User: How does a nanobody grip a site that mixes exposed nonpolar side chains with charges and open backbone groups? The target is a DUF3786 domain-containing protein from Paeniclostridium sordellii.

Target sequence: IRFLINGIYKNQTNIYLSYKETAGGYVYYSNFKSRTIKPFINRYKDNCDLLKKHMEKIKAEKLDMGDISYKVSFLNEVYVVFILWYGDEEFEAEGNILFDSNINSYFNAEDLAVIPDIILNNLK

Starting nanobody: QVQLQESGGGLVQAGGSLRLSCAASGNTKRAYNMGWYRQAPGKEREFVAAISTDGDTLYADSVKGRFTISRDNAKNTVYLQMNSLKPEDTAVYYCASLDADYWGQGTQVTVSS

Computed backbone of the complex, before any changes:
């Protein structure tokens, strides 16, 4: 009854935090970056149409963050934002993966890192 | 890159007020979610408040009701109004872009009893 009755589930805040700023995330951030953020950037930095098609297939919500961004709902409990900033002559392409701040210490840092990895593996 | 410049820190008596400012310049597409963190000597950095371009806000419980975060999107500037200051609010306050993980250099706030 905990999460499904009468708003026991915490509402989304629409304030998105870096993995680094989640509980325990600072220690595991290097691994999080290499297994999620870097593959995301490498896959999509030169193919934003592909990112759009993949995210639309899983019904992700388009946001107005960065140059292109999407919010993915994972089990209606975790909301993950994928952001890409396009590169140009002055700046390399960059990206980030963020979490709605309604995520709390309920997930440890290692378990939280698995979620974007699962999402990325399902983008096809 | 985005650059973040804090201002407004200083020394204030308990019960007083300060207003911190953070101006963002450069690639401001990297500054959608902006916030304030603080770090007291010997303690871990802690979240204070955040605001999105759309005006959504979030506060740490320890400052809720006393601090107000706001932003002026035309100036790319975020403000932290700190009222009813207590000695335990003494810290270096950092402005941050949470989207792109950029941080200012910090501004000292000291609250004397």

Expert: It has to cover greasy patches without stranding polar groups away from water. Every structure and binding outcome here is a prediction, with no measurement behind it. Numbering runs sequentially along each chain, not by an antibody scheme. Each mutant is built on, and compared with, the best design so far, the incumbent.

User: What does L98T do? The binder's Leu98, in CDR3, grazes the target around Tyr16 and Leu17.

Expert: It is predicted to be very damaging. Thr98 hydrogen-bonds to the target's Tyr16 backbone, but binder Ala50 leaves target Ile15. This spot probably prefers a nonpolar side chain.

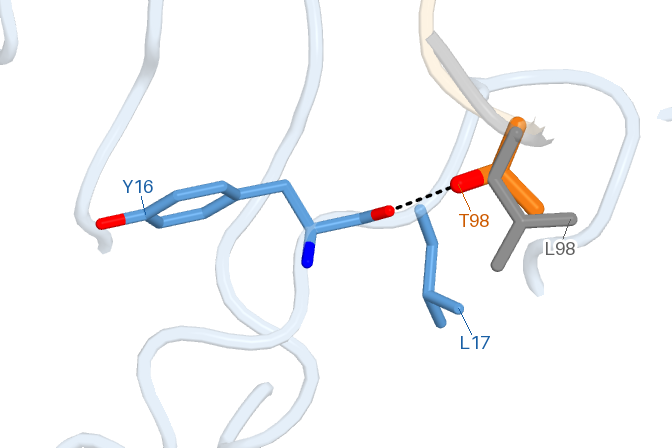
L98T beside target Tyr16 and Leu17, with the old side chain gray, the new one orange and target residues blue. Throughout, dashed lines are the polar contacts of just the one model drawn; only those that persist from model to model count as bonds in the text.

User: And L98K with D56S, where CDR2's Asp56 rests on target Asn14?

Expert: The modelled interface deteriorates. Ser56 meets target Ile15, and Lys98 forms a salt bridge with target Glu21. Framework Tyr37 and Arg45 lose that glutamate, so the bridge may merely replace existing contacts.

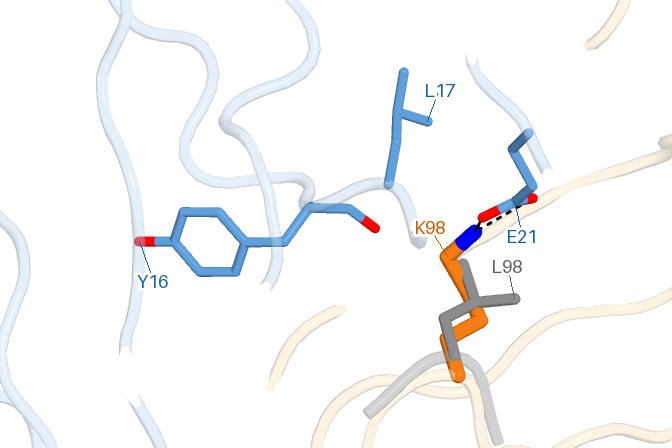
L98K with target Tyr16, Leu17 and Glu21.

User: What about L58V, L98P and D101A? Binder Leu58 lies against target Ile15, and Asp101 pairs with target Lys20.

Expert: That is a large predicted loss, with no reliable binding position. Proline may distort CDR3, but the swaps cannot be separated.

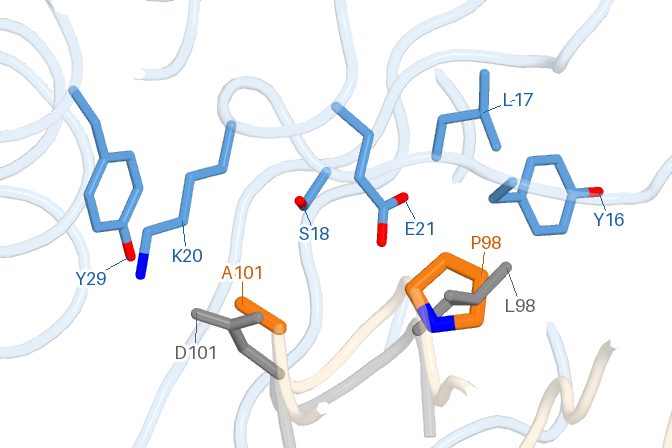
L98P and D101A near target Leu17, Lys20 and Glu21.

User: Take R30K, Y32F and L58F. In CDR1, Arg30 lies on target Trp85 and pairs with Glu94, while Tyr32 covers target Asp64 and Met65.

Expert: This mutant is expected to be a weaker binder. The nanobody shifts, putting Lys30 and Phe32 on target Trp85 and Phe58 on Ile5. The salt bridges to target Glu94 and Asp67 vanish, a plausible cost.

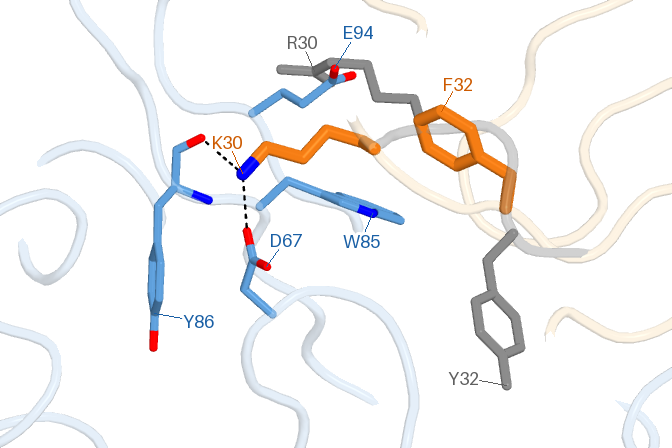
R30K and Y32F near target Trp85 and Glu94, with the old binder overlaid on the new pose.

User: How do Y32M, S52T and L58R fare? Binder Ser52 only brushes target Asn14 and Ile15.

Expert: They are expected to hurt. In a shifted pose, Arg58 bonds to the target's Asn14 backbone, but Met32 and Thr52 find no lasting partner. The framework also releases target Glu21, which may contribute.

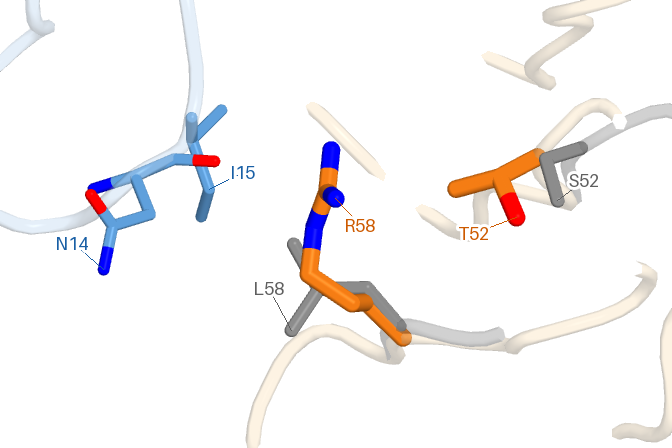
L58R and S52T near target Asn14 and Ile15, with the old binder overlaid on the new pose.

User: And Y32H, L58G and D99S? Binder Asp99 lies on target Trp85, its backbone bonded to Asn96.

Expert: The modelled interface deteriorates sharply. Ser99 keeps those contacts and His32 bonds to the target's Gly66 backbone. However, Gly58 and Ala50 both leave target Ile15, and uncovering it is probably costly.

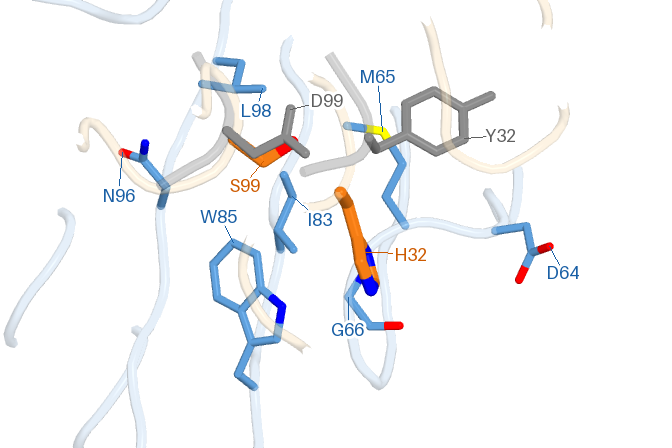
D99S and Y32H near target Met65, Gly66 and Trp85.

User: What if R30Y and D99I replace two charged residues on target Trp85?

Expert: The pair is predicted to be tolerated, with no real gain, so the start remains the incumbent. Tyr30 keeps Trp85 and hydrogen-bonds to target Glu94, while Ile99 adds target Met65, Ile83 and Leu98. Opposing effects could be cancelling.

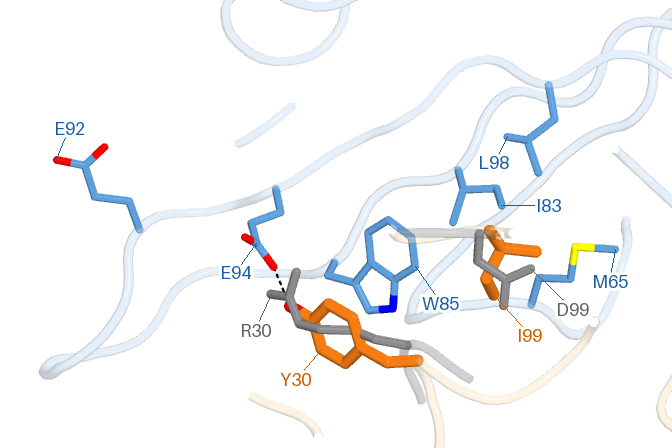
D99I and R30Y with target Met65, Ile83, Trp85 and Glu94.

User: What about A50Q, S52L and L58V, all in CDR2 beside target Ile15?

Expert: They are also predicted to be tolerated, and are not kept. Gln50 and Val58 touch Ile15, Gln50 bonds to the target's Tyr16 backbone, and Leu52 finds no stable partner. The pose moves and binder Lys29 loses target Asp67, perhaps offsetting any benefit.

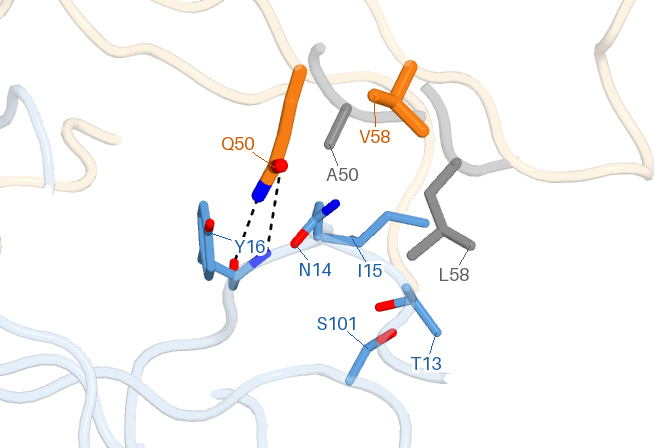
A50Q and L58V near target Ile15 and Tyr16.

User: Consider R30Y, L58K and A100G. Binder Ala100, like Arg30, sits against target Trp85.

Expert: This is a predicted gain and becomes the incumbent. Tyr30 covers Trp85 and bonds to target Glu94, as binder Tyr102 now does too. Lys58 spans target Ile15 and Ser101, presumably using its hydrocarbon stem, while Gly100 makes little contact. No single swap can take the credit.

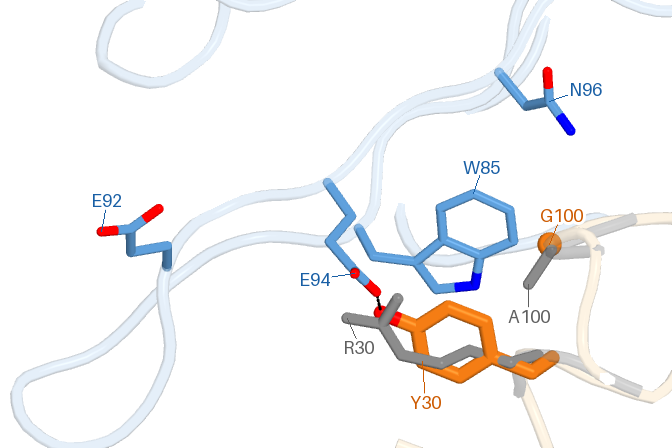
R30Y and A100G with target Trp85, Glu94 and Asn96.

User: From there, what of D56N, K58D and D99I, at residues touching target Asn14, Ile15 and Trp85 respectively?

Expert: Expect a much weaker binder. Ile99 reaches target Leu98, but Asn56 and Asp58 only skim the target. A short carboxylate is probably poor cover for Ile15, though the other swaps may share the blame.

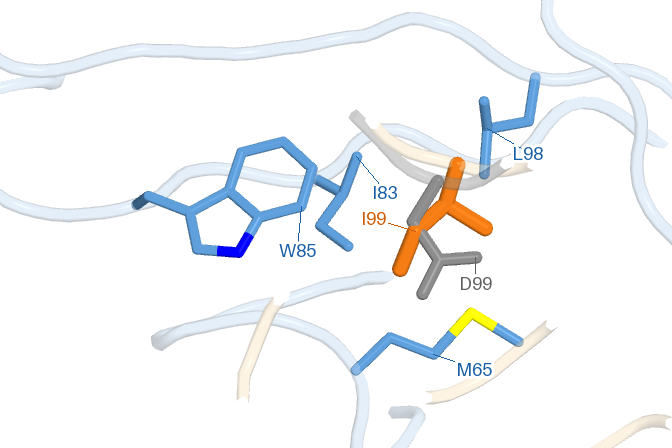
D99I with target Met65, Ile83, Trp85 and Leu98.

User: And Y30I alone, replacing the ring on target Trp85 and Glu94?

Expert: It is predicted to be severely damaging, and no dependable pose emerges. Isoleucine offers neither a flat face for the tryptophan nor a donor for the glutamate, which likely explains it.

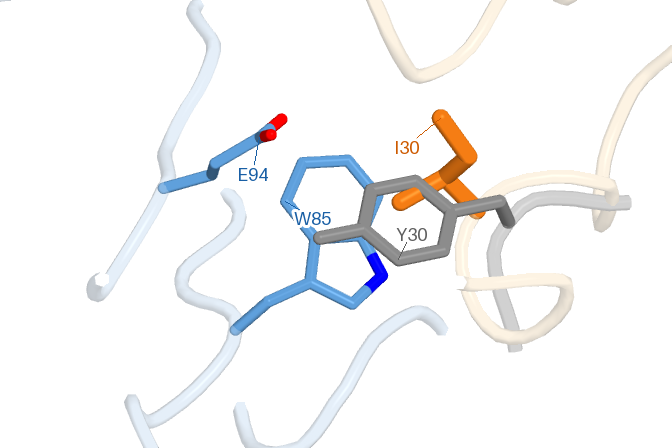
Y30I with target Trp85 and Glu94.

User: What does S52N do, given the serine's faint contact with target Asn14 and Ile15?

Expert: The modelled interface improves, making this the incumbent. Asn52 bonds to the Asn14 backbone and lies against Ile15, while binder Asn33 engages target Tyr16. The amide seems to reach backbone that serine cannot.

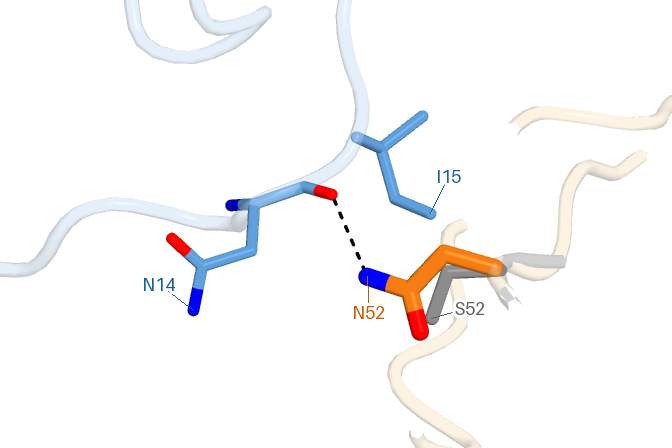
S52N with target Asn14 and Ile15.

User: What about D99I by itself, where the aspartate meets target Trp85 and Asn96?

Expert: It is expected to hurt badly. Ile99 keeps both and adds target Met65, Ile83 and Leu98, but binder Asn33, Asp56 and Lys58 lose packing on target Tyr16, Asn14 and Ile15. Local packing may come at that loop's expense, although the swap's earlier tolerance alongside R30Y suggests context matters.

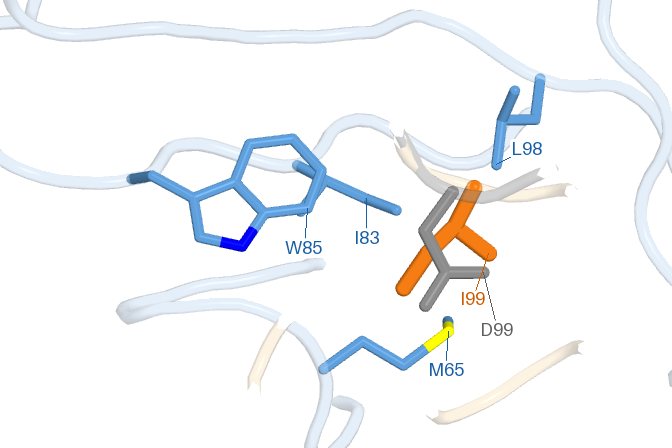
D99I among target Met65, Ile83, Trp85 and Leu98.

User: And N33Q with G100A? Binder Asn33 touches target Tyr16 and bonds to its backbone, while Gly100 hardly reaches Trp85.

Expert: The pair is predicted to be advantageous and becomes the incumbent. Gln33 keeps the bond and, probably through its extra length, reaches target Met65. Ala100 regains target Trp85, and binder Leu98 settles on target Leu17.

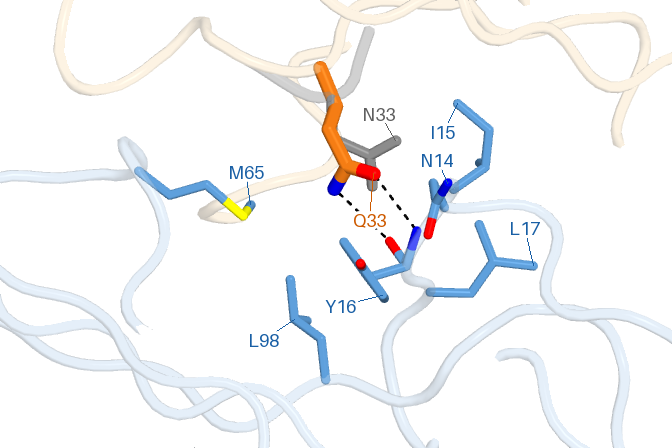
N33Q with target Tyr16, Leu17 and Met65.

User: How do Y30L and D56L fare? Tyr30 holds target Trp85 and Glu94, and Asp56 touches target Asn14.

Expert: They bring a large predicted loss. Leu56 adds target Ile15, but Leu30 abandons Glu94 and binder Asn52 loses its bond to Asn14. Those missing hydrogen bonds may outweigh the new packing.

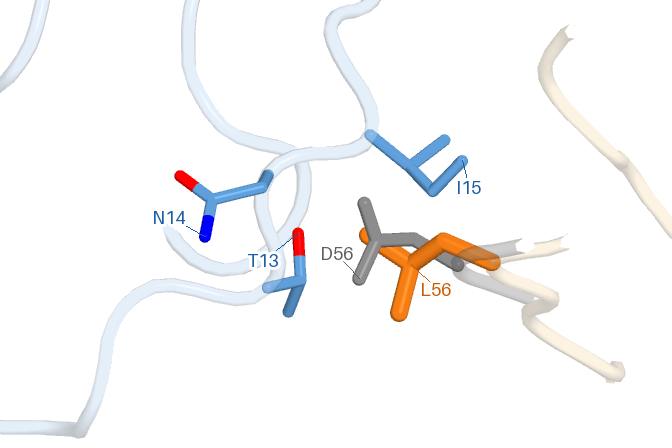
D56L with target Thr13, Asn14 and Ile15.

User: And Y30W with D99N, both replacing residues on target Trp85?

Expert: The modelled interface deteriorates greatly. Trp30 covers Trp85 and target Glu94 without the hydrogen bond, and Asn99 loses the backbone bond to target Asn96. Either loss could be responsible.

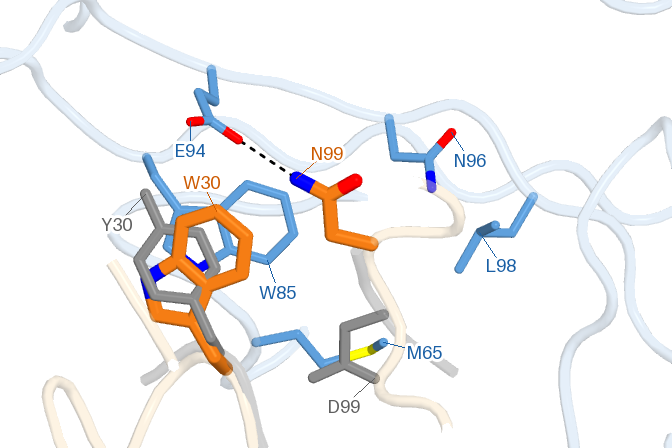
D99N and Y30W near target Trp85, Glu94 and Asn96.

User: What about L98V and D101S? Binder Leu98 rests on target Leu17, and Asp101 pairs with target Lys20.

Expert: They are predicted to be tolerated, and the incumbent stays. Val98 touches target Leu17 and Leu98, Ser101 has no steady partner, and framework Tyr37 bonds to target Glu21. The salt bridge appears dispensable in this combination.

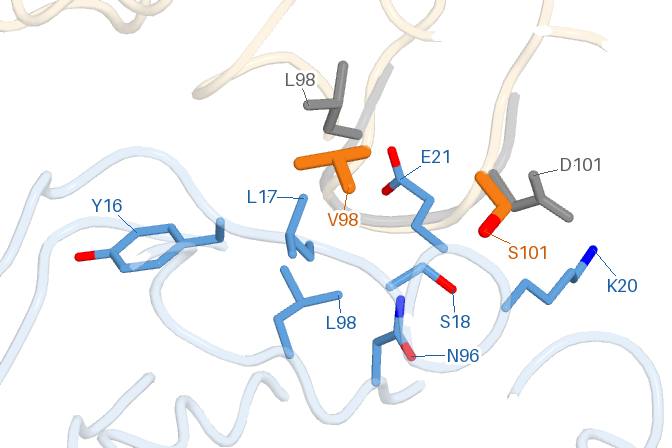
L98V and D101S near target Leu17, Lys20 and Leu98.

User: And Q33N, shortening the residue that spans target Tyr16 and Met65?

Expert: This mutant is expected to be a weaker binder. Asn33 keeps Tyr16 but misses Met65, and binder Leu98 leaves target Leu17. Since Ala100 is unchanged, glutamine itself appears to help.

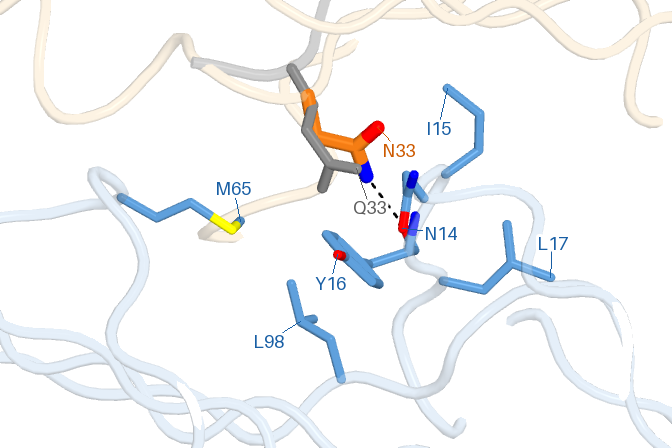
Q33N with target Tyr16, Leu17 and Met65.

User: Which design is best overall?

Expert: The one carrying R30Y, N33Q, S52N and L58K, with position 100 back at alanine. It is predicted to bind far better than the start, with a confidently modelled interface.

Final sequence: QVQLQESGGGLVQAGGSLRLSCAASGNTKYAYQMGWYRQAPGKEREFVAAINTDGDTKYADSVKGRFTISRDNAKNTVYLQMNSLKPEDTAVYYCASLDADYWGQGTQVTVSS

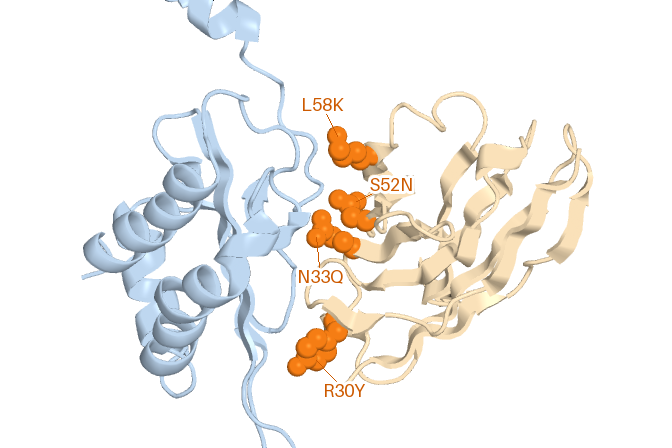
The final complex, with the target pale blue, the binder pale orange and side chains differing from the start as orange spheres.

User: So what does this target want?

Expert: The predictions favor holding two patches together. At target Trp85 and Glu94, they favor a ring with a hydrogen-bond donor, binder Tyr30, with Asp99 alongside and Lys29 paired to target Asp67. Along target Asn14 to Leu17, they favor amides that reach the backbone, binder Asn52 and Gln33, the latter long enough to touch target Met65. Binder position 58 seems to need hydrocarbon to cover target Ile15, and position 98 suits leucine or valine.

They disfavor aliphatic residues at binder position 30, threonine at 98 and isoleucine at 99, and, less certainly, glycine or aspartate at 58. Above all, they discourage adding a contact at one patch while loosening the other.